Side-chain swaps in a minibinder against a DUF6457 protein

The target is a DUF6457 domain-containing protein from Actinomycetes, possibly just one domain of it. Its site is a largely helical surface with many nonpolar side chains.

Target sequence: MTVLDDWVTAACAELGLDPGQVPVPAVLDLARDVAHQVLRPGAPVTAYLLGLAVGRGADPAATAARLSELAGTWPVELGGDPHPRSDPDGPVRD

Starting minibinder, 63 residues: SIATIILYLVGYVIGNPDNVSKKTIRKLIKMLEKMLEEGDKDVSPEVIKYIIKKLEEILKEKQ

Structure prediction before any mutation:
């Protein structure tokens, strides 16, 4: 297990929370998507928003997927990020 | 990062405040105050202060 997993387990124990309620991979994947597709400071804010929604009863996986989809459609400057893989027809390039 | 998970946890608590004790909320505030004091490369001081304010409001309501 990772140092992060150990920290989450210890923090949840300290707070009286179930570490099984913390979807670490989903939270980190969402944060990465936001950092790349929207802006880096938005990543921790989005993690907060995911937590808020889940606390109110939303499904963690579905909500994270919706937020990642929103990030992926967010208007971005064209000169910033790589955009090479939009063409599935390319497999016969040989 | 740890800060990203801390913010998730805080949001989770704020979203369901009746399910956590006042003691838990105070511990979260202390964690955030430490982040604010030490500085965090991923989370701005303004976001941390906003979240502390939300948690303090919940403490007042739970009296």
């Amino acid at each position: 297990m990772t140092v992060l997993d150990d920290w989450v387990t210890a923090a949840c124990a300290e707070l009286g929370l179930d570490p099984g309620q913390v979807p670490v991979p989903a939270v980190l994947d969402l944060a990465r998507d936001v950092a790349h597709q929207v802006l880096r400071p938005g990543a921790p804010v989005t993690a907060y928003l995911l937590g808020l929604a889940v606390g109110r009863g939303a499904d963690p996986a579905a909500t994270a997927a919706r937020l990642s989809e929103l990030a992926g459609t967010w208007p971005v400057e064209l000169g910033g990020d790589p955009h090479p893989r939009s063409d599935p027809d390319g497999p016969v390039r040989d | 990062s740890i800060a990203t998970i801390i913010l998730y946890l805080v949001g989770y608590v704020i979203g369901n405040p009746d399910n956590v004790s006042k003691k838990t909320i105070r511990k979260l505030i202390k964690m955030l105050e430490k982040m604010l004091e030490e500085g965090d490369k991923d989370v701005s001081p303004e976001v941390i202060k906003y979240i502390i304010k939300k948690l303090e409001e919940i403490l007042k309501e739970k009296q």

The binder's first helix makes most of the contacts, supported by its second and third. Every structure and binding outcome here is computed, not measured. Swaps are always in the binder, and each variant is compared with the baseline, the best design so far.

Q: Is the predicted effect on affinity of G to I at position 11, with V to A at 43, enhancing, neutral or detrimental?

A: Strongly detrimental. In the baseline, binder G11 forms a backbone hydrogen bond with target L52, and binder V43 meets target P44. The variant cannot be placed reliably. Glycine may permit a close approach that isoleucine blocks, though either swap could be responsible.

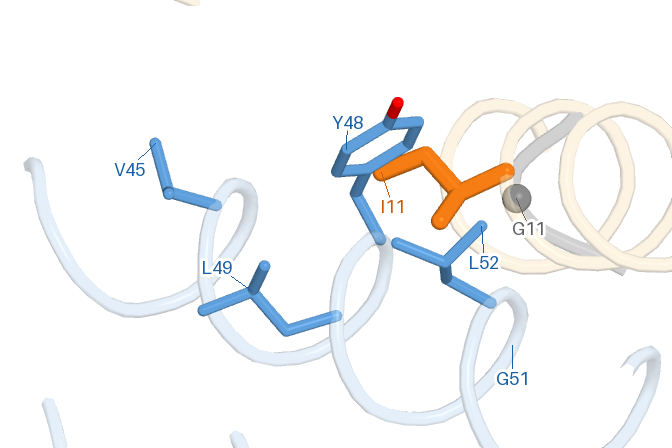
G to I at position 11, overlaid on the baseline pose, with the old side chain gray, the new one orange and target residues including Y48, G51 and L52 blue. In every panel, a dashed line is a polar contact in that particular model; the text counts only contacts that most of the models share.

Q: Are Y to F at position 12 and V to M at 47 predicted to strengthen or weaken binding?

A: Neither; predicted binding stays about the same. Phenylalanine keeps tyrosine's contacts with target G51, V54 and G55, suggesting the hydroxyl is dispensable. Methionine reaches target Y48 as well as V45, without evident benefit.

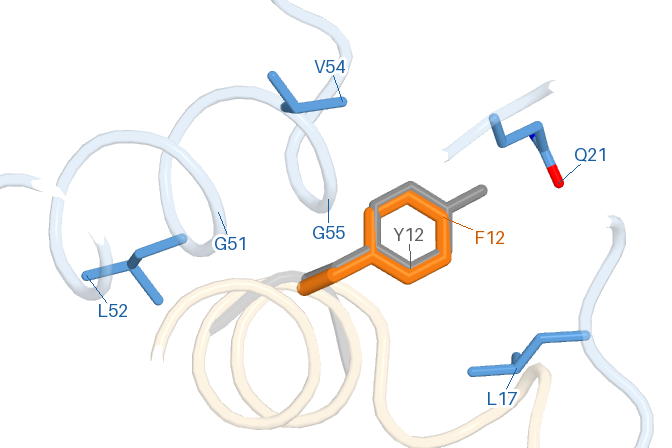
Y to F at position 12, with target G51, V54 and G55.

Q: Would you expect L to I at position 9 and V to E at 13 to loosen the binder's hold?

A: No, the modelled hold is essentially unchanged. Isoleucine rests against target V22, which leucine only grazes, while position 13 stays at the fringe near target L17.

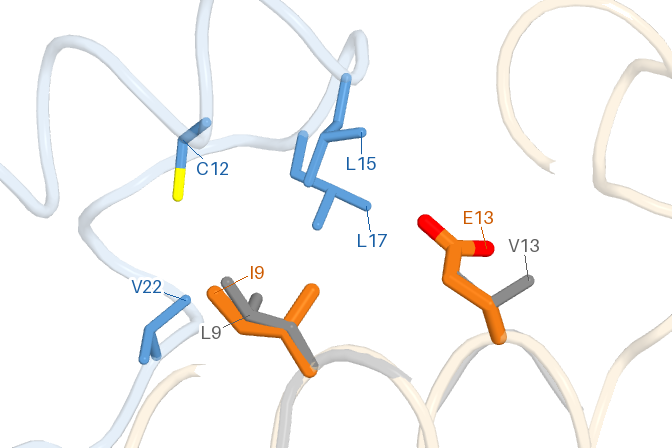
L to I at position 9 and V to E at 13, with target L17 and V22.

Q: How would you classify L to Y at position 9, Y to T at 12, I to W at 14 and I to D at 51?

A: Very detrimental to predicted affinity, with no dependable pose. Binder I14 and I51 both lie against target Y48 in the baseline, so extra bulk or charge there may be disruptive.

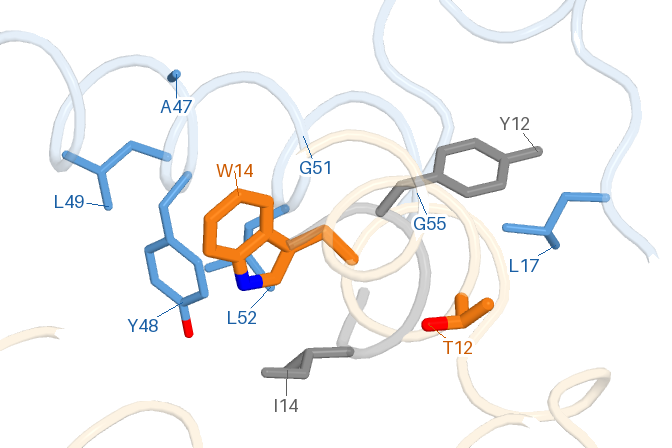
Y to T at position 12 and I to W at 14, overlaid on the baseline pose near target Y48, G51 and L52.

Q: Do T to V at position 4, I to Y at 5, L to S at 9 and V to K at 43 strengthen or weaken binding?

A: They are predicted to weaken it greatly. Tyrosine gains a hydrogen bond to target V24's backbone but loses target W7. Valine trades target L28 for A31, lysine leaves target P44, and serine stays peripheral. Binder T24 also loses its hydrogen bond to target L15.

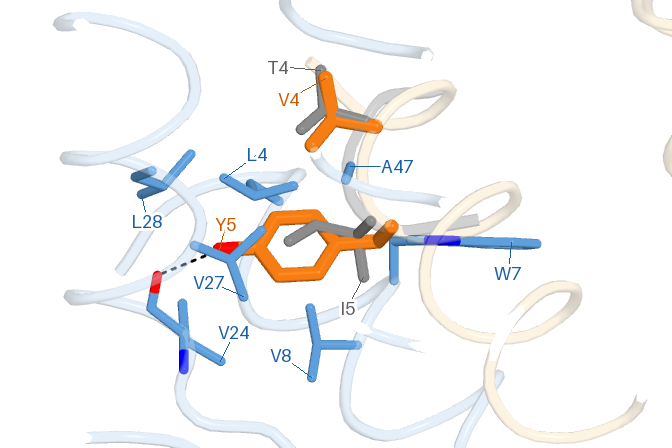
I to Y at position 5 and T to V at 4, with target W7, V24 and L28.

Q: Would you expect T to I at position 4 and L to M at 7 to loosen the hold?

A: No, the predicted hold tightens, and this becomes the baseline. Threonine touches only target L28, whereas isoleucine also reaches A31, A43 and P44, a nonpolar patch that plausibly suits it. Methionine keeps target P44 and Y48, and binder V10 gains contact with that tyrosine. Neither swap can claim the credit alone.

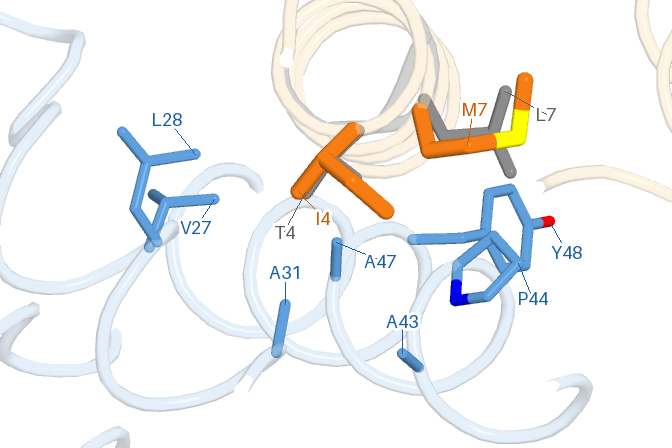
T to I at position 4 and L to M at 7, with target L28, A31, P44 and Y48.

Q: Are G to L at position 15, D to G at 42, I to E at 51 and K to Y at 54 enhancing, neutral or detrimental?

A: Sharply detrimental to computed affinity. Leucine presses against target L52 and R56, and binder G11 loses its backbone bond to target L52, suggesting the bulk props the helices apart. Glutamate also puts a charge against target Y48. Positions 42 and 54 stay marginal.

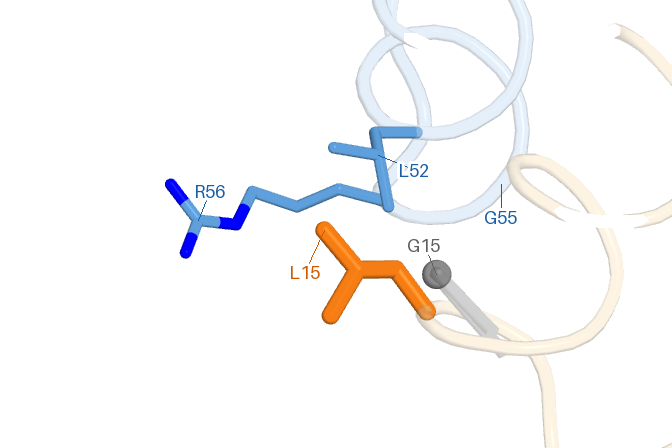
G to L at position 15, with target L52, G55 and R56.

Q: Is binding stronger or weaker with I to P at position 2 and D to E at 42?

A: It is predicted to be much the same. Position 2 shifts from target W7 to L4, and position 42 still only brushes target P44. Binder Y8 loses its hydrogen bond to target Q21 at no apparent cost.

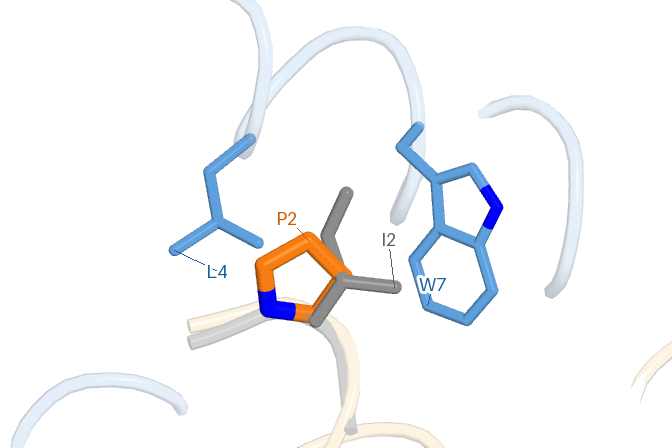
I to P at position 2, with target L4 and W7.

Q: Should I to L at position 5 and I to F at 14 loosen the hold?

A: Yes, the modelled hold loosens considerably. Leucine exchanges target W7 for L4, phenylalanine loses target L52, and binder M7 comes off target Y48. Both swaps stay hydrophobic, so shape probably matters at one or both positions.

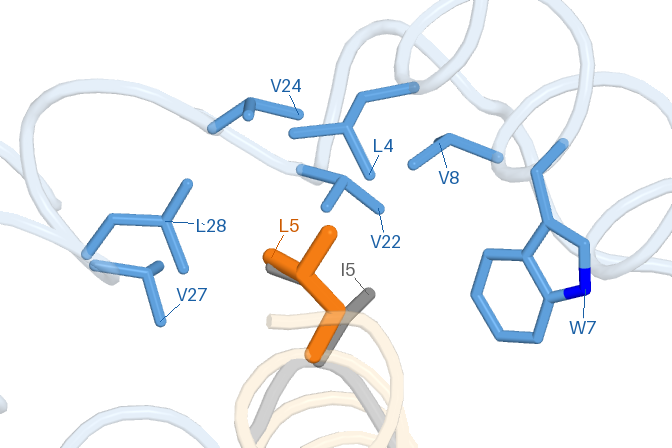
I to L at position 5, with target L4, W7 and V24.

Q: How would you classify M to W at position 7, Y to S at 12, G to V at 15 and V to L at 43?

A: Highly detrimental to predicted affinity. Tryptophan keeps methionine's partners and leucine adds target P41, but serine gives up target V54 and G55. Valine contacts target L52, G55 and R56, and once again a larger residue at 15 coincides with losing binder G11's backbone bond.

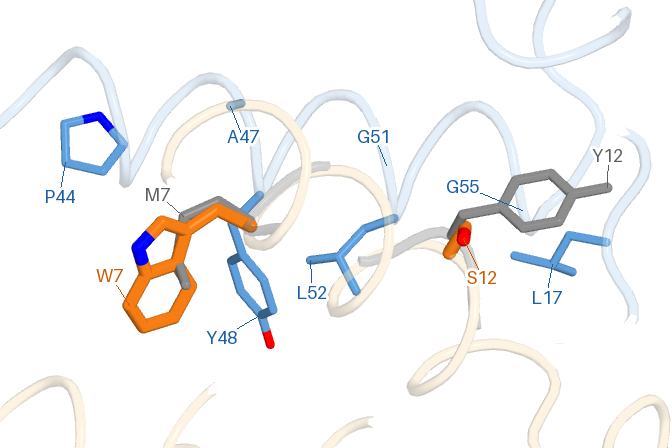
Y to S at position 12 and M to W at 7, with target P44, Y48 and G51.

Q: Do Y to Q at position 12 and M to I at 31 strengthen or weaken binding?

A: Neither, according to the prediction. Glutamine keeps the backbone bond to target G51 while losing V54 and G55, so the ring appears optional. Position 31 makes no stable contact before or after.

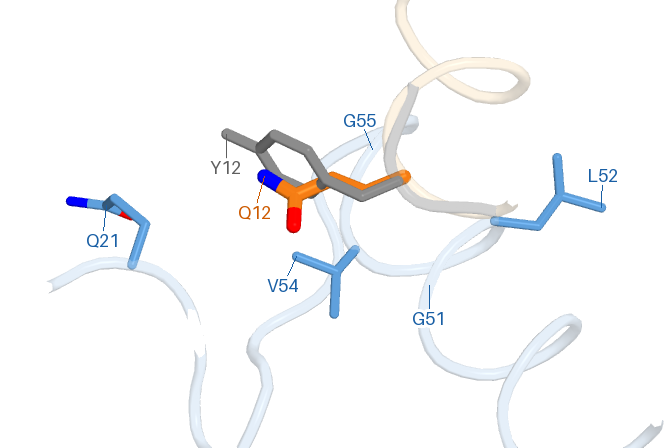
Y to Q at position 12, with target G51, V54 and G55.

Q: Would K to E at position 27 and I to V at 51 loosen the hold?

A: No, the computed hold is about level. The salt bridge to target E14 disappears, suggesting it contributes little, and valine preserves nonpolar contact with target Y48.

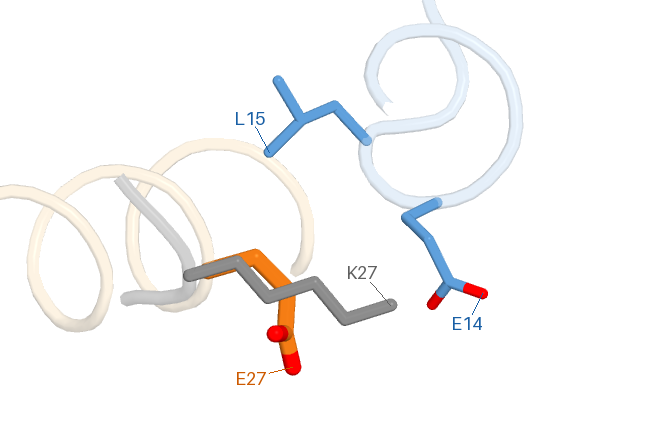
K to E at position 27, with target E14 and L15.

Q: What is the effect on affinity of Y to V at position 8, G to F at 11, G to W at 15 and Y to W at 50?

A: Severely detrimental in the prediction, which finds no reliable pose. Baseline Y8 spans target V22, P23, V27, L50 and G51, a reach valine probably lacks. Rings replacing both glycines may also obstruct the target helix.

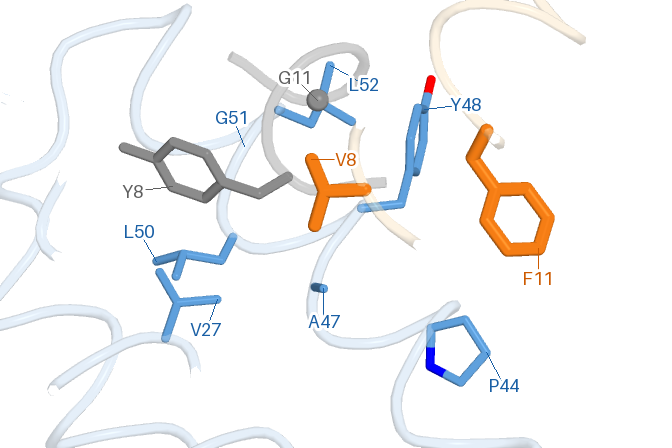
Y to V at position 8 and G to F at 11, with target V27, G51 and L52.

Q: Is binding stronger or weaker with I to V at position 4, V to A at 10, D to E at 42 and I to L at 48?

A: Predicted binding hardly moves. Valine retains only target A31, alanine retreats from target Y48, and the other two remain peripheral. The contacts don't explain this tolerance, which cautions against crediting the earlier gain to binder I4 alone.

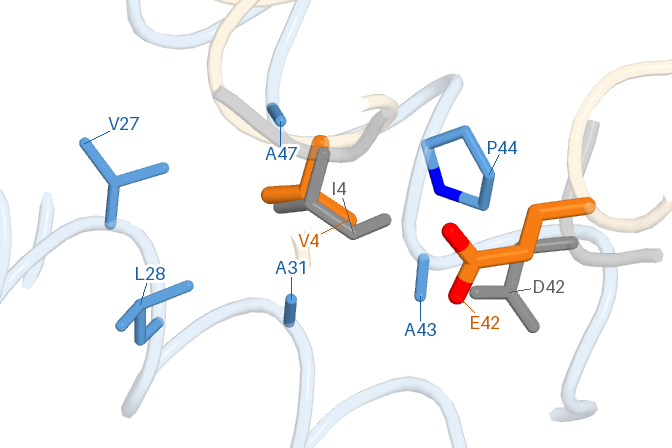
I to V at position 4 and D to E at 42, with target A31 and P44.

Q: Would you expect Y to R at position 8, V to Y at 10, Y to V at 12 and V to K at 43 to loosen the hold?

A: Yes, the predicted hold is far looser, and the binder's placement is uncertain. Charges at 8 and 43 would face mostly nonpolar surfaces around target V27 and P44, a plausible but unisolated cause.

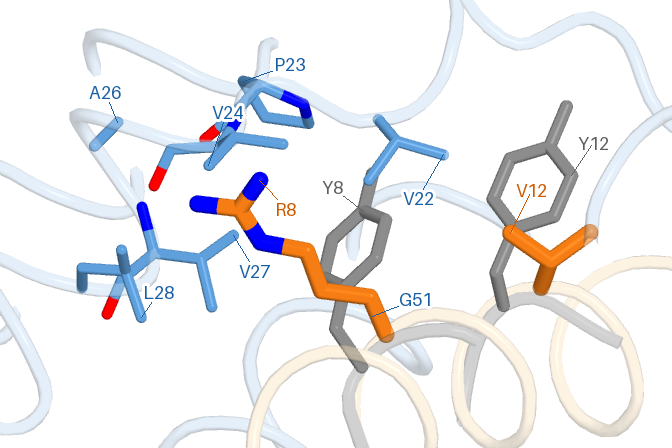
Y to R at position 8 and Y to V at 12, overlaid on the baseline pose near target V22, V27 and G51.

Q: Are S to T at position 21, K to T at 27, V to L at 47 and K to E at 54 enhancing, neutral or detrimental?

A: Enhancing for predicted affinity, and all four enter the baseline. Binder T27 rests on target L15 in place of the salt bridge to target E14. Leucine engages target P44 and V45, where valine only skims V45. Neither new residue at 21 or 54 makes lasting contact. Better nonpolar packing may explain the shared gain.

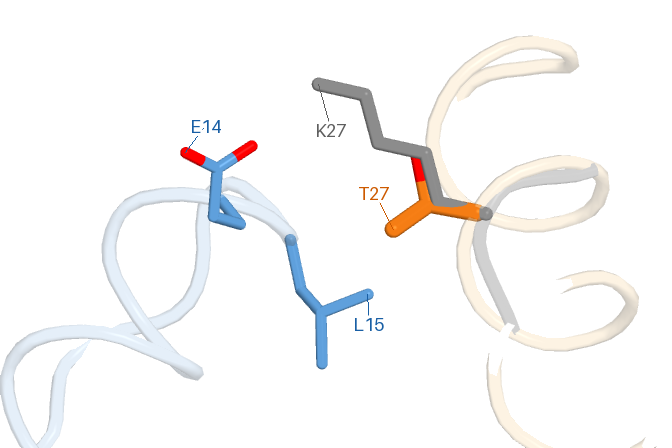
K to T at position 27, with target E14 and L15.

Q: Do I to L at position 4, I to A at 6, T to N at 24 and Y to T at 50 strengthen or weaken binding?

A: They are predicted to weaken it. Leucine keeps isoleucine's partners, but alanine nearly loses target W7 and threonine leaves target Y48. Asparagine moves a hydrogen bond from target L15's backbone to E14's, and binder T27 slips off target L15. Reduced packing is a possible cause.

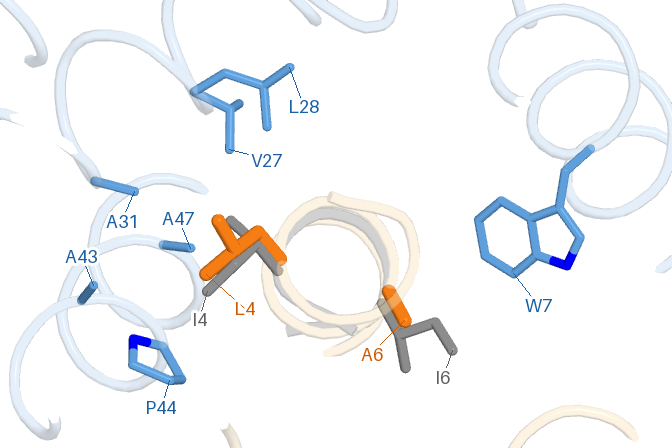
I to L at position 4 and I to A at 6, with target W7, L28 and P44.

The best design overall carries six swaps: T to I at position 4, L to M at 7, S to T at 21, K to T at 27, V to L at 47 and K to E at 54. It is predicted to bind better than the start, with a confidently modelled interface.

Final sequence: SIAIIIMYLVGYVIGNPDNVTKKTIRTLIKMLEKMLEEGDKDVSPELIKYIIKELEEILKEKQ

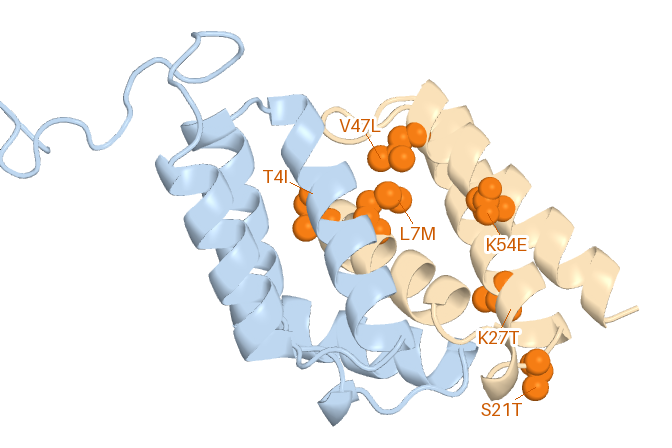
The final complex, with the target pale blue, the binder pale orange and the changed side chains as orange spheres.

The predictions favor a closely fitting, mostly nonpolar first helix. Binder I5 and I6 cover target W7, binder Y8 spreads its ring around target V27 and L50, and binder I4, M7 and I14 span target L28, P44, Y48 and L52. Glycines at binder positions 11 and 15 appear to let the backbones meet, while position 12 accepts tyrosine, phenylalanine or glutamine. Around this core, they favor binder threonines at 24 and 27 against target L15, and nonpolar side chains at 43, 47 and 51 against target P44, V45 and Y48.

Because the swaps come in groups, the warnings are inferences: avoid bulk at binder positions 11 and 15, charge at 8, 43 and 51, and reshaping I5 and I14 together.